Q: What chemical problem does this site pose for a binder?

A: The target is a helix-turn-helix domain-containing protein from Actinomycetota, possibly one domain of it. The site spans helices and loops where leucines lie among arginines and other polar groups. A binder has to cover the greasy patches while replacing the hydrogen bonds that polar groups lose when water leaves. All structures and outcomes here come from calculation, and none from experiment.

Q: The binder is a nanobody, and both chains are numbered sequentially, without antibody numbering.

Target: MAKWGKEKTVAELLRARAPRDTEEERKIRKLAGSRHAPGDWIFRARIISLSWQGLRATRIAEELGCHPKTVRKRLHRFNEGGIGGLADRPGPGRKPRITQDQRSTAP

Starting binder: QVQLVEYGGGSVQAGGYLRLSCVASGSISSFDNTGWYRQAPGKERELVASIFRNGYTVYADSVKGRFTISRDNAKNTVYLQMNSLKPEDTAVYYCAAVEGPYSPNYYWGQGTQVTVSS

Computed backbone of the complex, before any changes:
């Protein structure tokens, strides 16, 4: 019975933080609307843009055709590292979250 | 291009109400999102409420249950009904719109002052 007494989960409340300045806001919006930037960067910037427009992670995932876990990952990374958080972290590209030997590669 | 003009700001006692209007010079139905943002002195601008083309609405937690956003496409107008106003609602309120969900082109109004006295 305790599960009904909890606040909304962290996943349900997760949002992109406000832009630190107008330059960060402009760069994200430009990436989200780009036709020439790398597709992964466009996709990730679109997540941030939709979050700033008020959508929660599950609705963003629906709009972009991806899993909510992917949206939450990108929101967390943006909140931690800003535009730098849109990059892939060092590691072997498309592998799952494997931590061994990750320090052997750089993007 | 598109101009947005806010109306309805003013001063009101706590517990009171105001209705803001945002009138667009072009067709408001062409925007994917239209919304209200506010900025209090010394604070960052924050989303208050927004409405998407399909009618889906979003509210900041601080105003949910007190504020209602609505749209009248025939009048090219988006409204913000603000009930149970509190001194912390004091801010300049801006209307904003975006043509596509990922358009870099955001249109902003000049803002209207809302002041809520205790």
């Amino acid at each position: 019975m305790a599960k009904w007494g909890k606040e909304k989960t962290v996943a349900e409340l997760l949002r992109a933080r406000a832009p630190r300045d107008t330059e960060e806001e402009r760069k994200i919006r430009k990436l989200a609307g780009s036709r020439h930037a790398p597709g992964d960067w466009i996709f990730r910037a679109r997540i941030i843009s939709l979050s700033w427009q008020g959508l929660r992670a599950t609705r963003i995932a629906e709009e972009l055709g991806c899993h909510p876990k992917t949206v939450r990952k990108r929101l967390h990374r943006f909140n931690e590292g800003g535009i730098g958080g849109l990059a892939d972290r060092p590691g072997p590209g498309r592998k799952p979250r494997i931590t061994q030997d990750q320090r052997s590669t750089a993007p | 291009q598109v101009q947005l003009v806010e109306y309805g700001g003013g001063s009101v006692q706590a517990g009171g109400y105001l209705r803001l209007s945002c009138v667009a010079s072009g067709s408001i139905s062409s925007f994917d999102n239209t919304g209200w943002y506010r900025q209090a002195p010394g604070k960052e601008r924050e989303l208050v409420a927004s409405i998407f083309r399909n009618g889906y609405t979003v509210y900041a937690d601080s105003v949910k249950g007190r504020f209602t956003i609505s749209r009248d496409n025939a009048k090219n107008t988006v409204y913000l009904q603000m009930n149970s106003l509190k001194p912390e609602d004091t801010a300049v309120y801006y209307c904003a719109a975006v043509e596509g969900p990922y358009s870099p082109n955001y249109y902003w109004g000049q803002g209207t002052q809302v002041t809520v006295s205790s």

How do they meet?

A: In the binder's CDR2, F52 and Y56 cover target L55, V58 rests on target G54, and S50 hydrogen-bonds to the backbone of target Q53. In CDR3, the P101 backbone also bonds to Q53, Y102 lies against target A32, R46 and L50, and Y106 against target R29. Framework R45 and D61 form salt bridges with target E25 and R56.

Q: Each round edits the running best and is compared with it. What does V98→M do in CDR3?

A: Computed binding goes down. Valine only grazes target Q53, and with the longer methionine the complex has no reliable pose, so the cause is unclear.

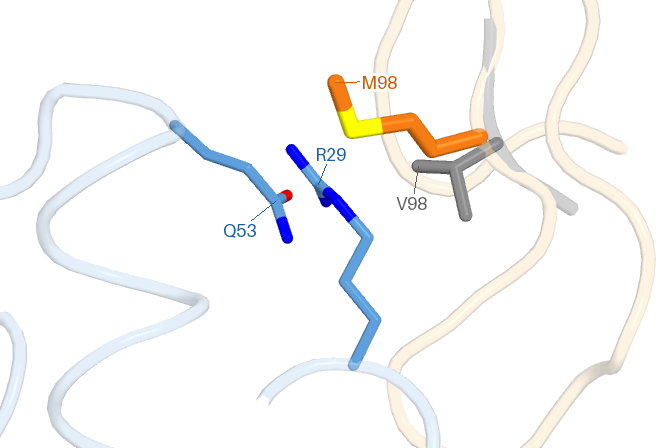
V98→M near target R29 and Q53, overlaid on the earlier pose, with the old side chain gray, the new one orange and target residues blue. Each close-up shows one of several predicted models, with close polar atoms joined by dashes; some don't hold up in repeat predictions, and the text doesn't count them.

Q: What about F52→P/Y56→F in CDR2?

A: The calculation disfavors the pair. Both original rings cover target L55, and Y56 also reaches target R59. Proline removes a ring and constrains the backbone, while phenylalanine drops a hydroxyl. No dependable pose remains to show which matters.

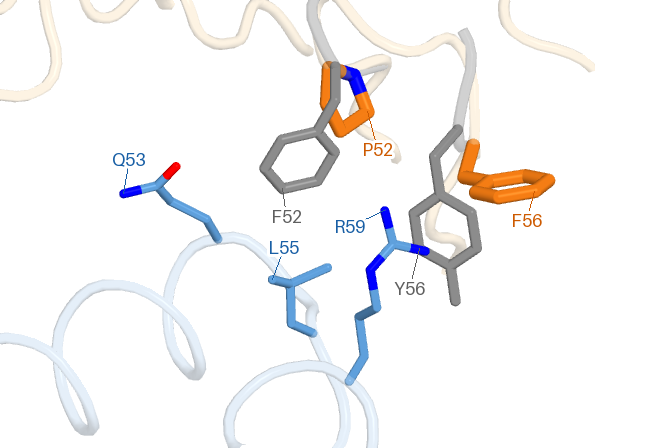
F52→P/Y56→F overlaid on the earlier pose, with target Q53, L55 and R59.

Q: And V58→S, also in CDR2?

A: The modelled interface deteriorates. Valine sits on target G54, and with the smaller, polar serine the binder's placement becomes uncertain.

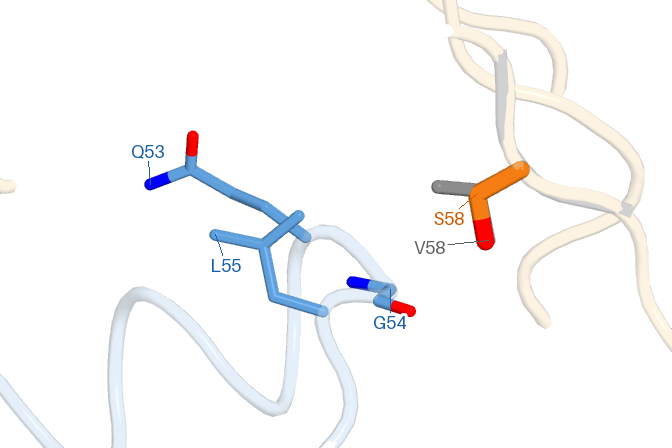
V58→S overlaid on the earlier pose, with target Q53, G54 and L55.

Q: How does N54→S/Y56→S fare in that loop?

A: It lowers computed binding. Binder N54 has no lasting contact, whereas Y56 covers target L55 and R59. The variant has no trustworthy pose, and the two edits cannot be separated.

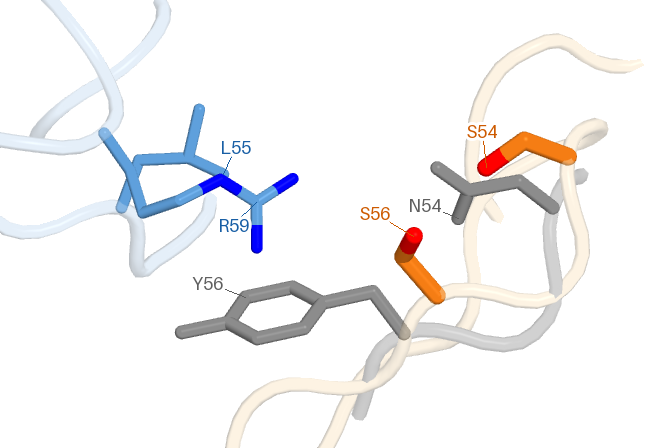
N54→S/Y56→S with target L55 and R59.

Q: What follows from F52→Y/Y102→E?

A: This combination is disfavored by the calculation, and its pose is unresolved. It adds a hydroxyl to the ring on target L55 and puts a charge in place of the ring on target A32, R46 and L50. Glutamate would be a poor cover for those nonpolar surfaces, though either edit could be responsible.

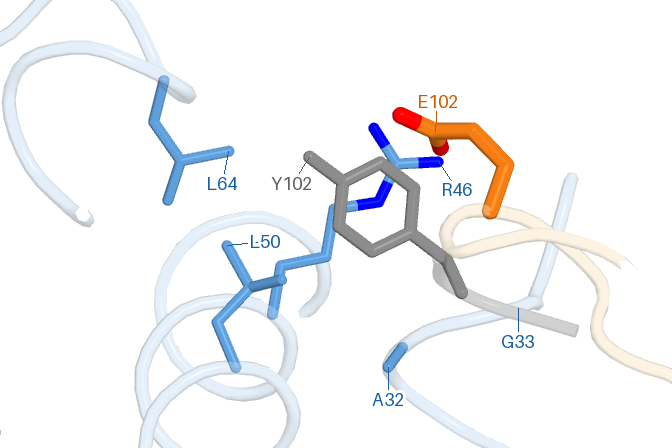
Y102→E overlaid on the earlier pose, with target A32, G33, R46, L50 and L64.

Q: What about Y56→F alone?

A: Computed binding falls. Only the hydroxyl is removed, yet the pose becomes unreliable. Tyrosine's contacts with target L55 and R59 include no hydrogen bond, so they do not explain this.

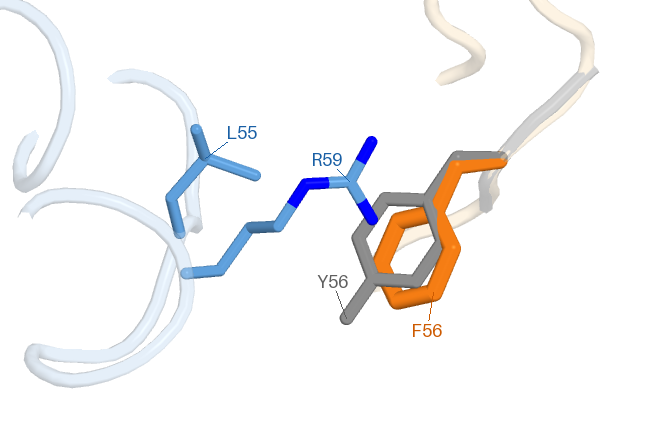
Y56→F overlaid on the earlier pose, with target L55 and R59.

Q: What does N33→D do in CDR1?

A: It makes the modelled interface deteriorate. Asparagine just brushes target Q53, and aspartate leaves no credible pose. A charge beside this neutral amide may be costly to shield from water. The starting design is still the running best.

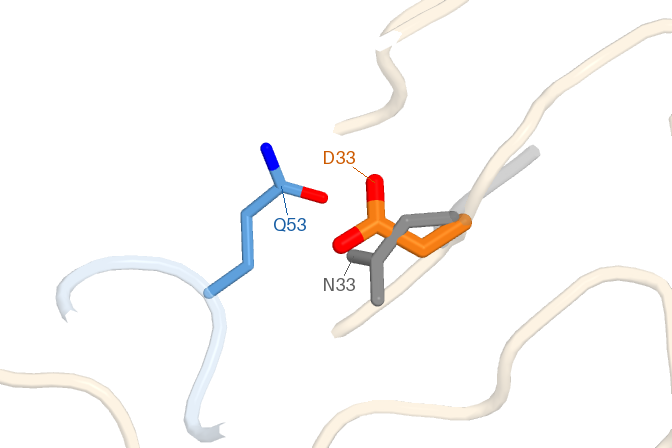
N33→D overlaid on the earlier pose, with target Q53.

Q: And D32→F/V58→S, across CDR1 and CDR2?

A: Computed binding goes up sharply, and the pair enters the running best. Binder D32 has no stable partner, but F32 lies on target L50 and Q53. S58 stays against target G54 and adds a hydrogen bond to its backbone. Elsewhere, binder N33 bonds to Q53, the Y59 backbone bonds to target R15, and P104 meets target R29, while Y102 loses a backbone bond to target G33.

Since V58→S alone is disfavored, the new ring plausibly anchors a pose in which serine is useful. D32→F is not tried alone, so its share is unknown.

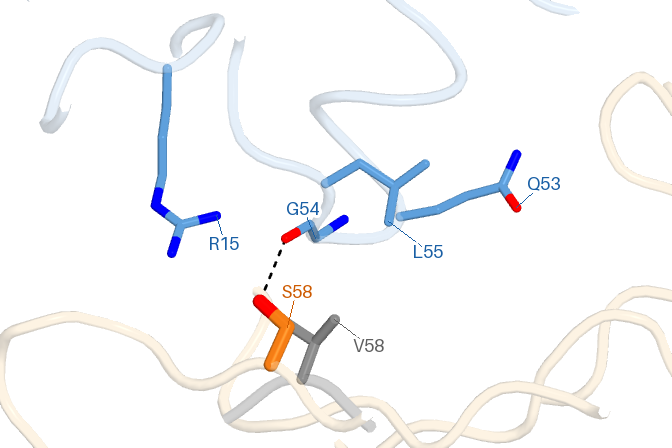
V58→S with target R15, Q53, G54 and L55.

Q: How does N33→S fare?

A: The modelled interface improves, and the edit is carried forward. Serine keeps the hydrogen bond to target Q53, the pose shifts, and binder P104 eases away from target R29. A shorter neutral side chain may let the surfaces settle better while making the same bond.

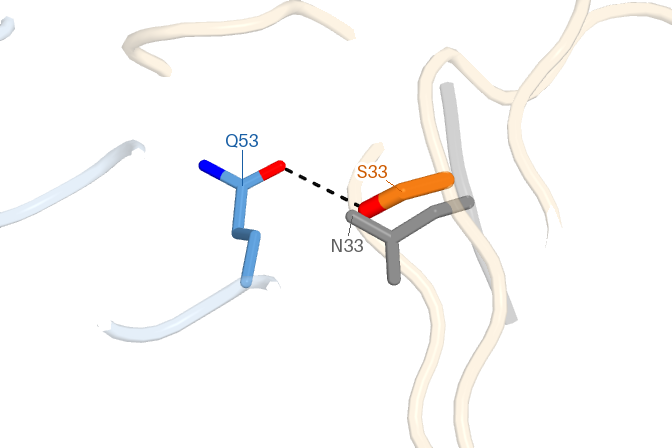
N33→S with target Q53.

Q: What does V98→M do in this background?

A: The calculation disfavors it. Both side chains rest against target Q53, and binder Y106 now touches Q53 too. The added contact brings no benefit, perhaps because flexible methionine fits less well than compact valine.

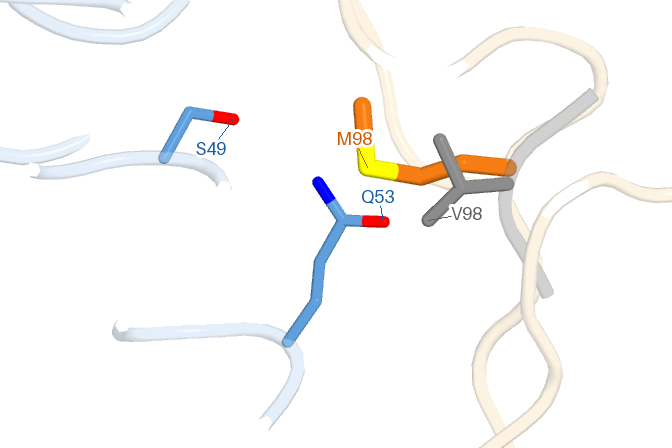
V98→M with target S49 and Q53.

Q: And N54→D in CDR2?

A: Computed binding goes down, although aspartate gains a salt bridge to target R59 where asparagine has no regular partner. An exposed ion pair may not repay the water that both charges give up.

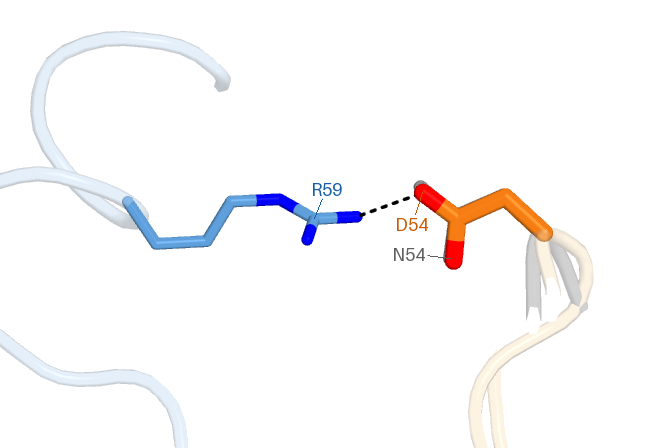
N54→D with target R59.

Q: What about V98→M/N105→D in CDR3?

A: With these two, the modelled interface deteriorates. Methionine reaches target R29 as well as Q53, while binder position 105 has no persistent contact before or after. V98→M is already disfavored alone, and aspartate does not rescue it.

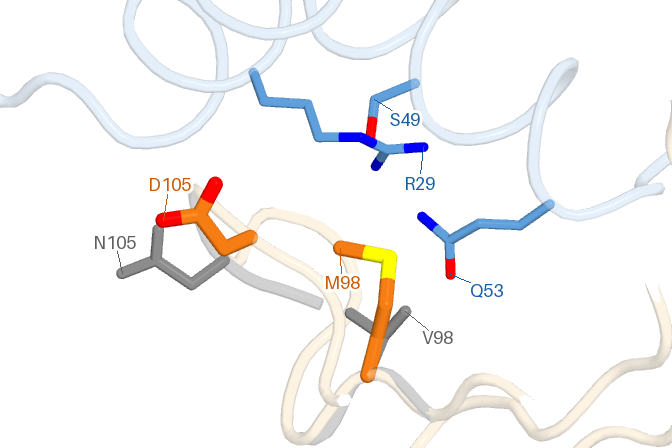
V98→M/N105→D with target R29, S49 and Q53.

Q: What comes of Y56→S?

A: It is favored by the calculation and joins the running best. Tyrosine's contacts with target L55 and R59 shrink to a light touch on R59, and binder F32 now reaches L55. That ring may make Y56 dispensable. This would fit the disfavored edits at 56 in earlier rounds, all made without F32.

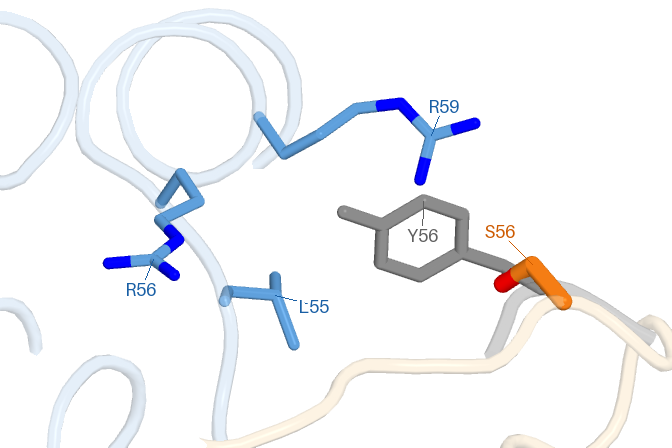
Y56→S with target L55, R56 and R59.

Q: And Y59→M in CDR2?

A: Computed binding is about unchanged, and the running best keeps tyrosine. The backbone hydrogen bond to target R15 survives, though the one to target R56 is lost. This position works through its main chain, which probably explains the tolerance.

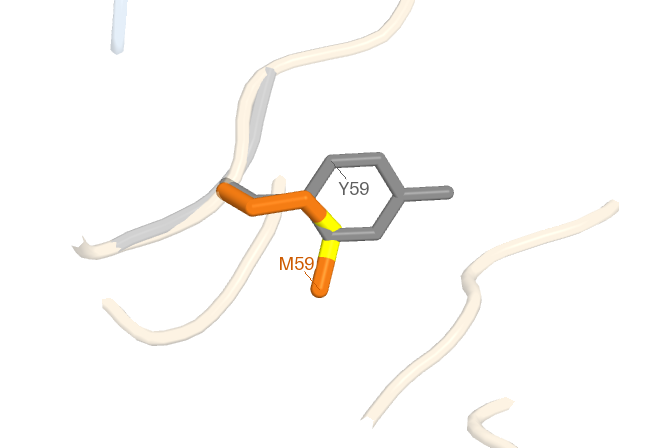
Y59→M, with no target residue near enough to be drawn.

Q: What does P101→E do in CDR3?

A: Computed binding drops steeply. Proline's backbone bonds to target Q53, and with glutamate no reliable pose is found. Proline's rigidity may hold the loop in shape for that bond, and the added charge may also be unwelcome.

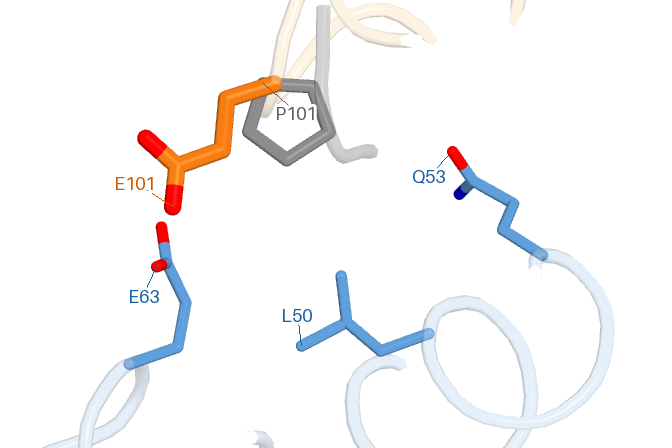
P101→E overlaid on the earlier pose, with target L50, Q53 and E63.

Q: How about F52→L/P104→R?

A: The modelled interface deteriorates greatly. Binder F52 spans target Q53, G54 and L55, whereas leucine keeps only L55. P104 merely skims target R29 and K30, while arginine lies against K30 and G33 and bonds to the G33 backbone. Binder Y102 also loses target A32. Reduced coverage, a looser loop or added positive charge in a basic region could each contribute.

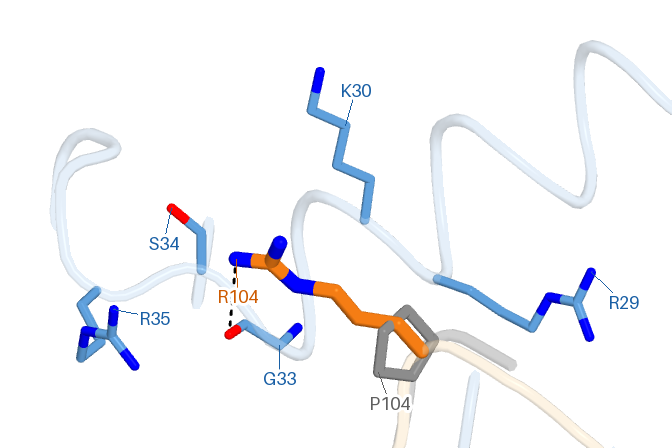
P104→R with target R29, K30, G33, S34 and R35.

Q: And Y106→A in CDR3?

A: The calculation disfavors it. Tyrosine lies along target R29, which alanine hardly reaches. A close approach between the like charges of binder K64 and target R56 disappears, but that apparently cannot offset losing a broad ring against the arginine.

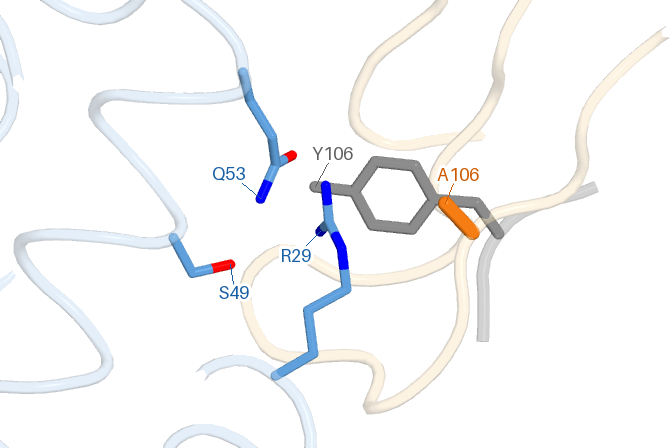
Y106→A with target R29, S49 and Q53.

Q: What does Y102→H do?

A: Computed binding goes far down. Tyrosine fits among target A32, R46, L50 and L64, whereas histidine makes only a backbone hydrogen bond to R46. Binder E44 also loses its contact with target A18, D61 its salt bridge to target R56, and P101 its bond to target Q53. The smaller, more polar ring seems unable to anchor the wider interface.

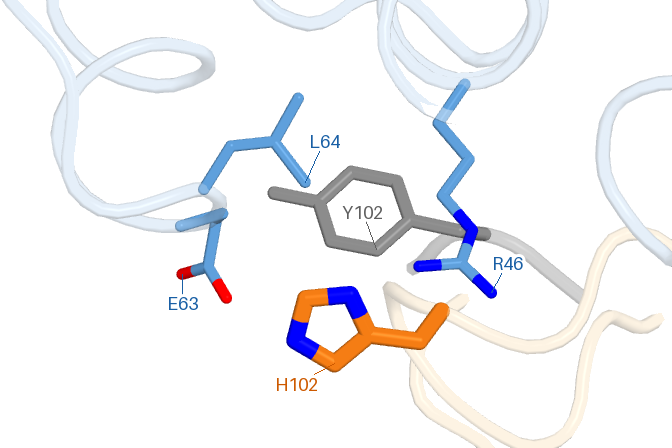
Y102→H with target R46, E63 and L64, the old binder overlaid on the new pose.

Q: Which design is best overall?

A: It is the one carrying D32→F/N33→S/Y56→S/V58→S. Its computed binding is far above that of the start, and its interface is predicted with confidence.

Its sequence is: QVQLVEYGGGSVQAGGYLRLSCVASGSISSFFSTGWYRQAPGKERELVASIFRNGSTSYADSVKGRFTISRDNAKNTVYLQMNSLKPEDTAVYYCAAVEGPYSPNYYWGQGTQVTVSS

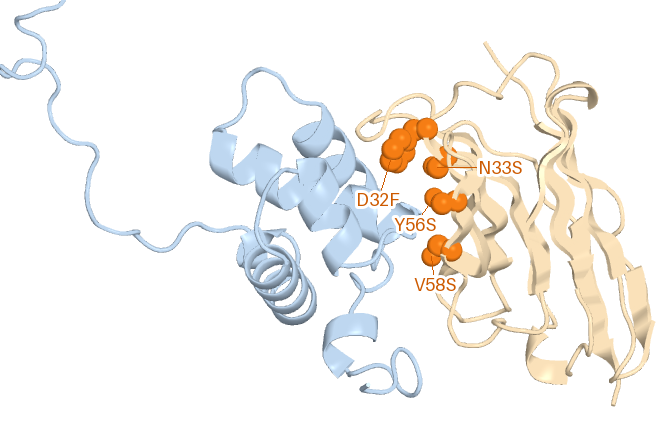
The whole final complex, with the target pale blue, the binder pale orange and side chains that differ from the start as orange spheres.

Q: What does this target want from a binder?

A: The predictions favor aromatic cover for the target's leucines, with binder F32 on L50 and L55, F52 on the Q53 to L55 stretch, and Y102 among A32, R46, L50 and L64. Another ring, binder Y106, suits target R29.

Around target Q53 and G54, they favor compact, uncharged residues: binder S33, S50 and S58 for hydrogen bonds, P101 for a backbone bond, and V98 for close contact. Serine at 56 and 58 is favored only in designs containing F32, and position 59 tolerates methionine. Framework R45 and D61 retain their salt bridges to target E25 and R56.

The predictions argue against shrinking the rings at binder positions 102 and 106, putting methionine at 98, or placing acids at 33, 54 or 101. Even on this arginine-rich surface, a new salt bridge is no guarantee of higher computed binding.